Reshaping a nanobody against a Big-1 domain-containing protein

A surface that mixes oily and polar groups asks two things of a binder: to cover the hydrophobic side chains, and to supply hydrogen-bond partners wherever it displaces water. This site, on a Big-1 domain-containing protein from Flavobacteriales, posed that problem, with phenylalanine and isoleucine lying among asparagines on its strands and lysines in a neighbouring loop.

The target sequence: MKNFISLLFLIVFLSSCYKEKKTIVTVLVKDENGQSLQNAEVRLFAEPTSTSENNLINDYKNFSNAKGEVFFNLTNIYQPGQTGVGVLALEGKLNSLFGTNIVSIEQEKNNIVQLILY

The starting nanobody (VHH): QVQLVESGGGLVQAGGSLRLSCAASRSLSDNTFMGWYRQAPGKQRELVADIIDPNSISYADSVKGRFTIARDNAKNTAYLQMNSLKPEDTAVYYCNALDVSPDGDDLWGQGTQVTVSS

The two are predicted to dock like this:
Amino acid sequence: MKNFISLLFLIVFLSSCYKEKKTIVTVLVKDENGQSLQNAEVRLFAEPTSTSENNLINDYKNFSNAKGEVFFNLTNIYQPGQTGVGVLALEGKLNSLFGTNIVSIEQEKNNIVQLILY
Amino acid sequence: QVQLVESGGGLVQAGGSLRLSCAASRSLSDNTFMGWYRQAPGKQRELVADIIDPNSISYADSVKGRFTIARDNAKNTAYLQMNSLKPEDTAVYYCNALDVSPDGDDLWGQGTQVTVSS
Repeated sequence: MKNFISLLFLIVFLSSCYKEKKTIVTVLVKDENGQSLQNAEVRLFAEPTSTSENNLINDYKNFSNAKGEVFFNLTNIYQPGQTGVGVLALEGKLNSLFGTNIVSIEQEKNNIVQLILY
Repeated sequence: QVQLVESGGGLVQAGGSLRLSCAASRSLSDNTFMGWYRQAPGKQRELVADIIDPNSISYADSVKGRFTIARDNAKNTAYLQMNSLKPEDTAVYYCNALDVSPDGDDLWGQGTQVTVSS
């Protein structure tokens, strides 16, 4: 009885470990003084010279929340059997403020990057 | 132990609508995406839609304009309104809650069959 219970526990445990992980980008939008900026428009895109012929990232756009955070879920782009761009461009706008950056993407991780607007 | 309780699937004719619901058994953190992935037979699981806050919402290109995701944090519940359904939307739809904090959980519902007949 105990051996069957232990084996069942192990089987259930192994089944729950079989999951595909997500690729996320978190953008922290700030001014030059380090203050978080809400409602900033952030674009995430592949530069025109990125050469992954069939897997160029579409122009994604989201807005920063009250904490100055913007999130992108890129899991569909980095699925098994697909090729993706390893470096993406960021562009941010809020009123007259503007900024750019790049983010290096590690698959199956939350990729955190700052974006300073001037 | 957090559980995701899914409802709302079924069989519908092409052009019809369905609404999926996913309720978490307790409050989720502010760093948690709620959303749906789907998997058709012989295909990879793909992100359909998710939401972490109203400023950061993702949709698969194939569902933009037809599906709408919303979240009621007071009820710990996400909703996926699926309009103008097509046979290619036929799949098992899995609710997902992903906490993107360093020690955050990645939780899955049991899956709900959606079948769209032509």

Residues are numbered sequentially along each chain, not by an antibody scheme. All structures and outcomes here were computed, not measured in an assay.

In the starting model, the binder's CDR2 lay against the target's Phe63 and Phe71, CDR3 met Lys22 and Ile24, and framework residues touched Asn73. Each step made one mutation in the running best, which was initially this design.

Step 1 was D50S, in CDR2, where the binder's Asp50 had hydrogen-bonded to the target's Asn73 and packed against it. Binding was evaluated for the mutation, which was predicted to hurt it badly. The variant could not be placed reliably on the target. Serine can hydrogen-bond, but it is shorter and uncharged, and probably could not stand in for the carboxylate.

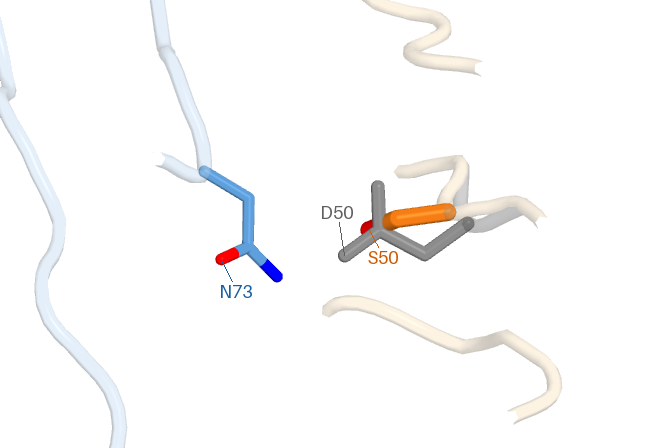
D50S is laid onto the earlier design's pose beside the target's Asn73, with the old side chain gray, the new one orange and target residues blue. Dashes in these pictures mark polar contacts in a single prediction; the description keeps to bonds found in a majority of the models.

Step 2 made I52L, at a CDR2 residue that had rested on the target's Phe71. Predicted affinity, with the running best as reference, decreased sharply. No trustworthy binding arrangement emerged. Leucine is the same size as isoleucine but branches farther from the backbone, so the exact shape presented to the ring may have mattered.

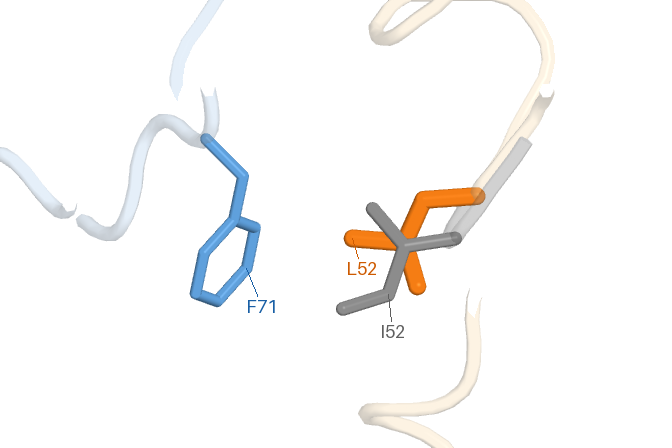
I52L is shown with the target's Phe71.

Step 3 turned to CDR3 with V100I. The binder's Val100 had touched the target's Ile24 and hydrogen-bonded through its backbone to Asn110. The predicted effect was stronger binding, and the mutation was carried forward. Ile100 gave up those contacts and lay against Phe71, while the binder's Asn55 gained contact with the target's Ser64. The extra carbon plausibly let the side chain reach the aromatic ring and shield it from water.

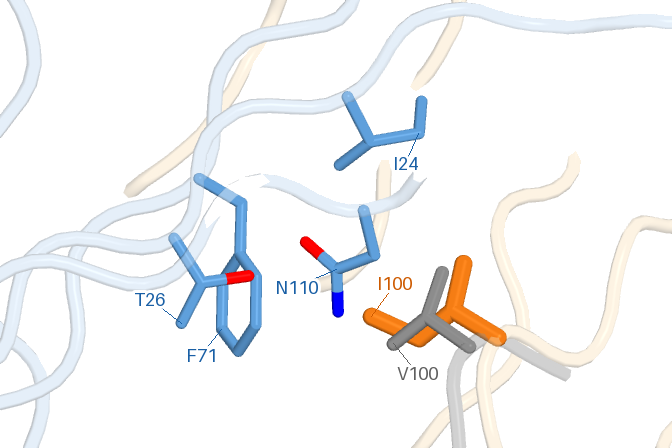
V100I is shown with the target's Ile24, Thr26, Phe71 and Asn110.

Step 4 was S56I, in CDR2. Ser56 had sat against the target's Phe71 and hydrogen-bonded to its backbone. Against the running best, the variant lost heavily on predicted affinity. Ile56 still touched Phe71, but the hydrogen bond was gone. The binder's Phe33 and Asp50 also stopped packing on the target's Ile24 and Asn73, respectively, and its Asp53 lost a hydrogen bond to Asn65. Such scattered losses suggested that the bulkier residue had shifted the binder.

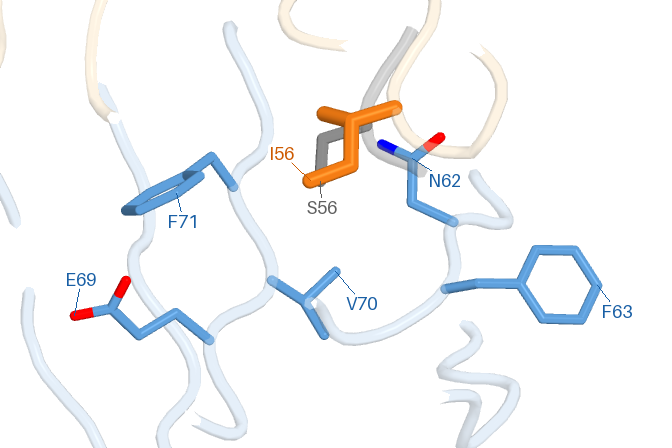
S56I is shown with the target's Asn62, Phe63, Glu69, Val70 and Phe71.

Step 5 introduced N55F next door. The binder's Asn55 had touched the target's Phe63 and Ser64, with a backbone-to-backbone hydrogen bond to the former and a hydrogen bond to the backbone of the latter. The mutation was predicted to help binding and joined the running best. Phe55 kept the backbone pairing and the packing, lost the bond to Ser64, and extended onto Asn65. A broad ring covering this strand was apparently worth more than the polar contact it replaced.

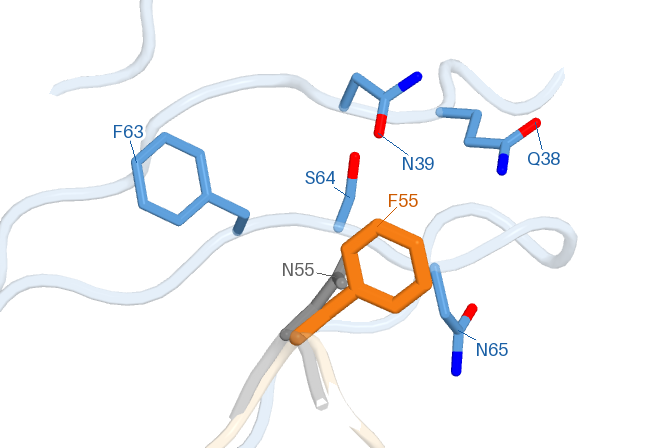
N55F is shown with the target's Gln38, Asn39, Phe63, Ser64 and Asn65.

Step 6 tried D50I, replacing the aspartate that hydrogen-bonded to and packed against the target's Asn73. Computed affinity fell far below that of the running best. The modelling found no convincing pose. Isoleucine offers an amide no hydrogen-bond partner, and since polar serine had also fared badly, the position seemed to need aspartate's particular reach or charge.

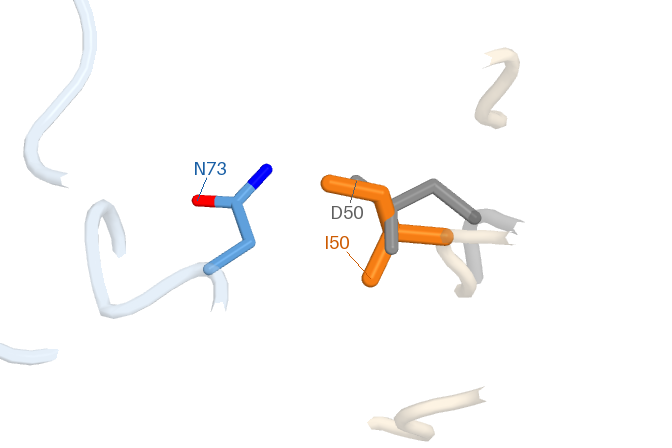
D50I is laid onto the earlier design's pose beside the target's Asn73.

Step 7 was S56L. By now the binder's Ser56 touched the target's Asn62 as well as Phe71, and still bonded to the Phe71 backbone. The predicted effect was much weaker binding. The complex was too uncertain for contacts to be read. Moving the branch outward was no remedy, which suggested that bulk or the missing hydroxyl mattered more than isoleucine's shape.

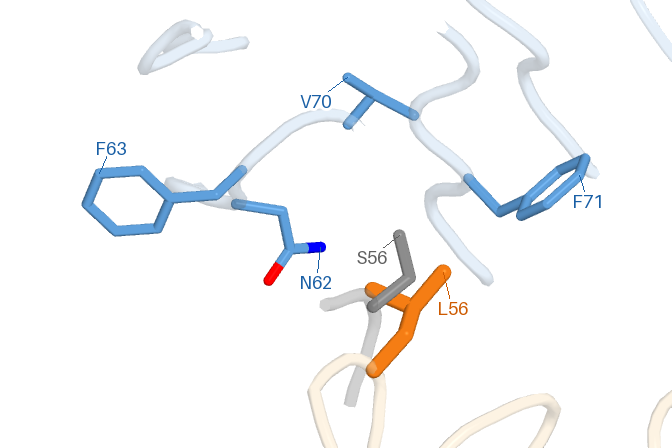
S56L is shown with the target's Asn62, Phe63, Val70 and Phe71.

Step 8, S56Q, put a longer polar residue in place of that serine, between the target's Asn62 and Phe71. The variant trailed the running best by a wide margin in predicted affinity. Gln56 hydrogen-bonded to the backbones of Glu69 and Phe71, but the serine's packing was lost. The binder's Asp53 also lost its bond to Asn65, and Phe55 came away from Ser64 and Asn65. Hydrogen bonding alone was therefore not enough, probably because a long side chain displaced the neighbouring part of CDR2.

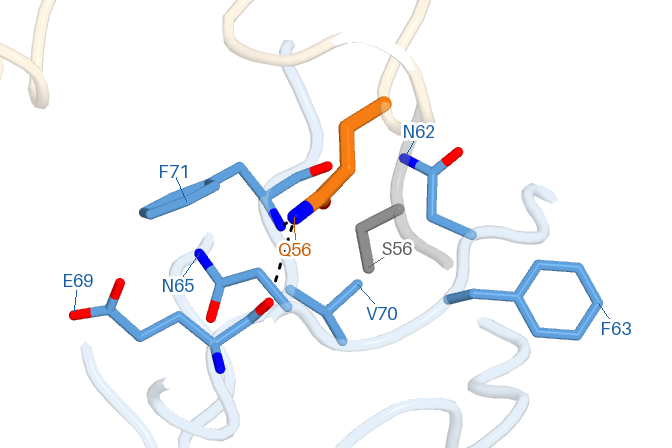
S56Q is shown with the target's Asn62, Phe63, Asn65, Glu69, Val70 and Phe71.

Step 9 repeated S56I, now with Phe55 beside it, again replacing the serine that touched the target's Asn62 and bonded to Phe71. The mutation was predicted to hurt binding severely. This time no dependable pose was obtained, so the aromatic neighbour did not appear to make isoleucine any easier to accommodate.

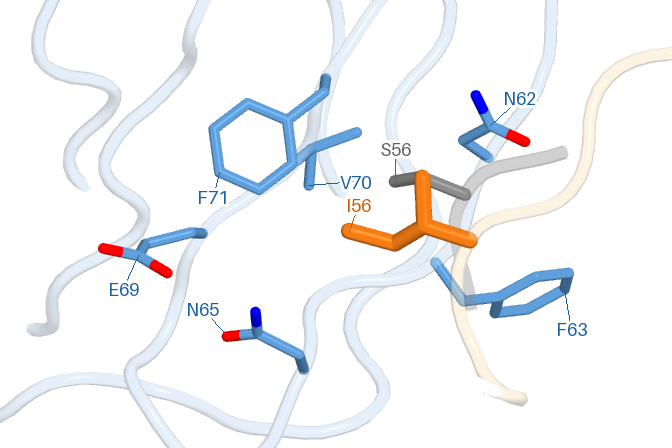
S56I is shown with the target's Asn62, Phe63, Asn65, Glu69, Val70 and Phe71.

Step 10 made I57V, at a CDR2 residue that had hydrogen-bonded through its backbone to the target's Asn62. Predicted affinity was essentially maintained, and the running best kept isoleucine. Val57 made the same bond, and the binder's Tyr37 picked up a contact with the target's Glu20. Because this position worked through its main chain, trimming the side chain probably cost little.

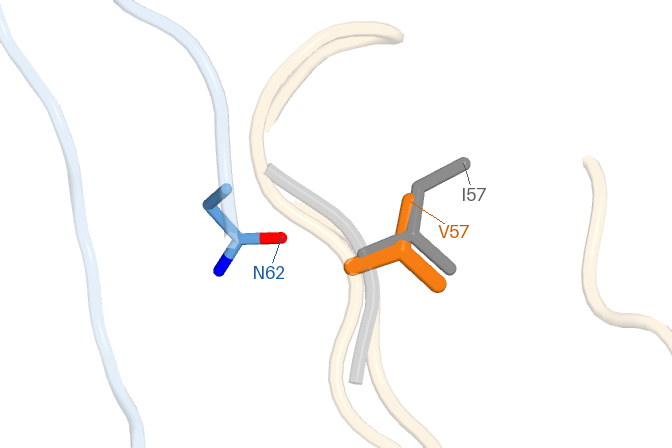
I57V is shown with the target's Asn62.

Step 11 was I100L, changing the CDR3 residue that lay against the target's Phe71. Binding was expected to be neither stronger nor weaker, so Ile100 stayed. Leu100 touched both Ile24 and Phe71, yet the added contact brought no clear benefit. Unlike position 52, this one seemed to accept either isomer, provided it reached the ring.

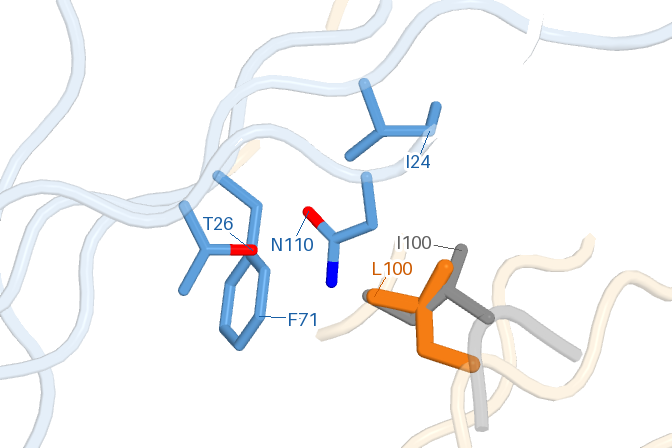
I100L is shown with the target's Ile24, Thr26, Phe71 and Asn110.

Step 12 introduced S58N in CDR2, where the binder's Ser58 had only grazed the target's Asn73. Against the running best, the variant won on predicted affinity and took its place. The new asparagine hydrogen-bonded to Asn62 and to the backbone of Asn73, and packed against Phe72 and Asn73. An amide can both donate and accept hydrogen bonds, and this one was apparently long enough to bridge strands that serine had left unconnected.

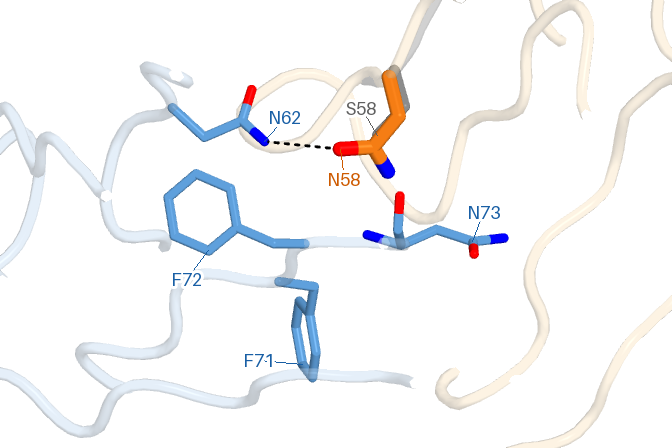
S58N is shown with the target's Asn62, Phe71, Phe72 and Asn73.

Step 13 tested S56I in this new background, where Ser56 still touched the target's Asn62 and Phe71 and bonded to the latter's backbone. The mutation was predicted to do great harm to binding. Ile56 kept only the packing on Phe71, a residue that the binder's Asn31 now also touched. Phe33 lost the target's Ile24, Asp53 its bond to Asn65, and Phe55 its contact with Ser64. Extra anchoring nearby seemingly could not offset a poor fit here.

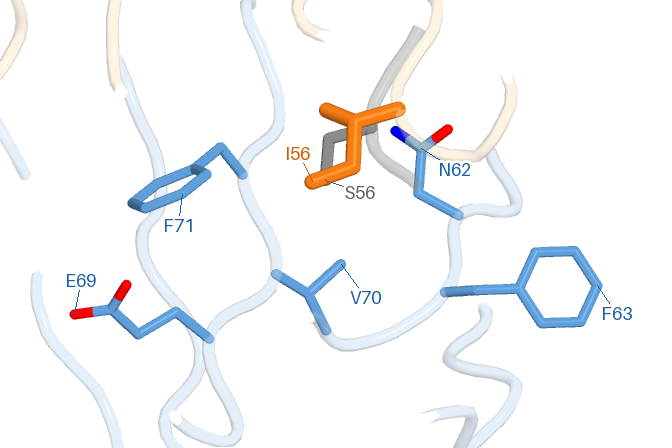
S56I is shown with the target's Asn62, Phe63, Glu69, Val70 and Phe71.

Step 14 was N58E. The binder's Asn58 had bonded to the target's Asn62 and the Asn73 backbone while packing on Phe72 and Asn73. Computed affinity decreased relative to the running best. Glu58 kept those hydrogen bonds and the Phe72 contact but packed on Tyr60 instead of Asn73, against which the binder's Asp50 now packed. The contacts did not explain the decline, though partly burying a negative charge may have been costly.

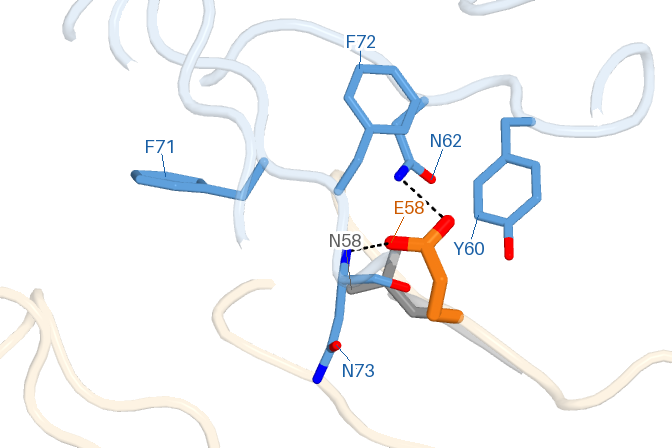
N58E is shown with the target's Tyr60, Asn62, Phe71, Phe72 and Asn73.

Step 15 made L98M in CDR3, where Leu98 had rested on the target's Lys22 and Ile24. The expected effect on binding was negligible, and leucine was retained. Met98 touched only Lys22. Either hydrophobic residue could presumably cover the lysine's carbon chain, and the contact with Ile24 seemed dispensable at this position.

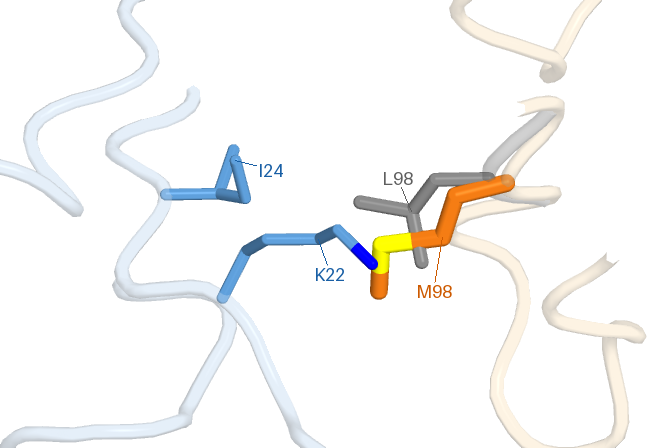
L98M is shown with the target's Lys22 and Ile24.

Step 16 was S56P, at the serine that packed on the target's Asn62 and Phe71 and bonded to the Phe71 backbone. Against the running best, the variant lost by a large margin on predicted affinity. It had no credible pose. Proline is compact, but it lacks both the hydroxyl and a backbone NH and constrains the chain, so it probably could not reproduce serine's close, hydrogen-bonded fit.

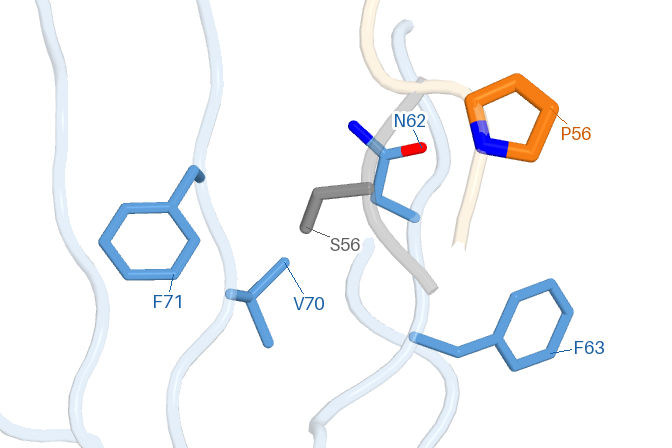
S56P is laid onto the earlier design's pose among the target's Asn62, Phe63, Val70 and Phe71.

The best design overall came from step 12 and combined V100I, N55F and S58N. Its interface was modelled with confidence, and it was predicted to bind far better than the starting nanobody.

The final sequence: QVQLVESGGGLVQAGGSLRLSCAASRSLSDNTFMGWYRQAPGKQRELVADIIDPFSINYADSVKGRFTIARDNAKNTAYLQMNSLKPEDTAVYYCNALDISPDGDDLWGQGTQVTVSS

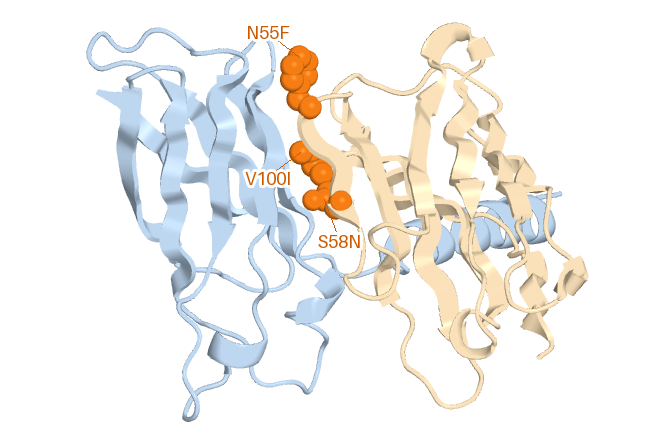
The whole final complex is shown with the target pale blue, the binder pale orange and the side chains that differ from the start as orange spheres.

For this target, the predictions favored hydrophobic cover around Phe71, supplied by the binder's Phe33, Ile52 and an isoleucine or leucine at position 100. They favored an aromatic residue at binder position 55 along the target's Phe63 to Asn65, aspartate at 50 facing Asn73, and a neutral amide at 58 linking Asn62 to Asn73. Position 56 appeared to need serine's combination of small size and hydrogen bonding against the Phe71 backbone. Positions 57 and 98 tolerated conservative changes, while the salt bridge from the binder's Asp106 to the target's Lys22 persisted but was never tested. The changes to avoid, by these predictions, were larger residues or proline at 56, loss of the aspartate at 50, leucine at 52 and, less severely, glutamate at 58.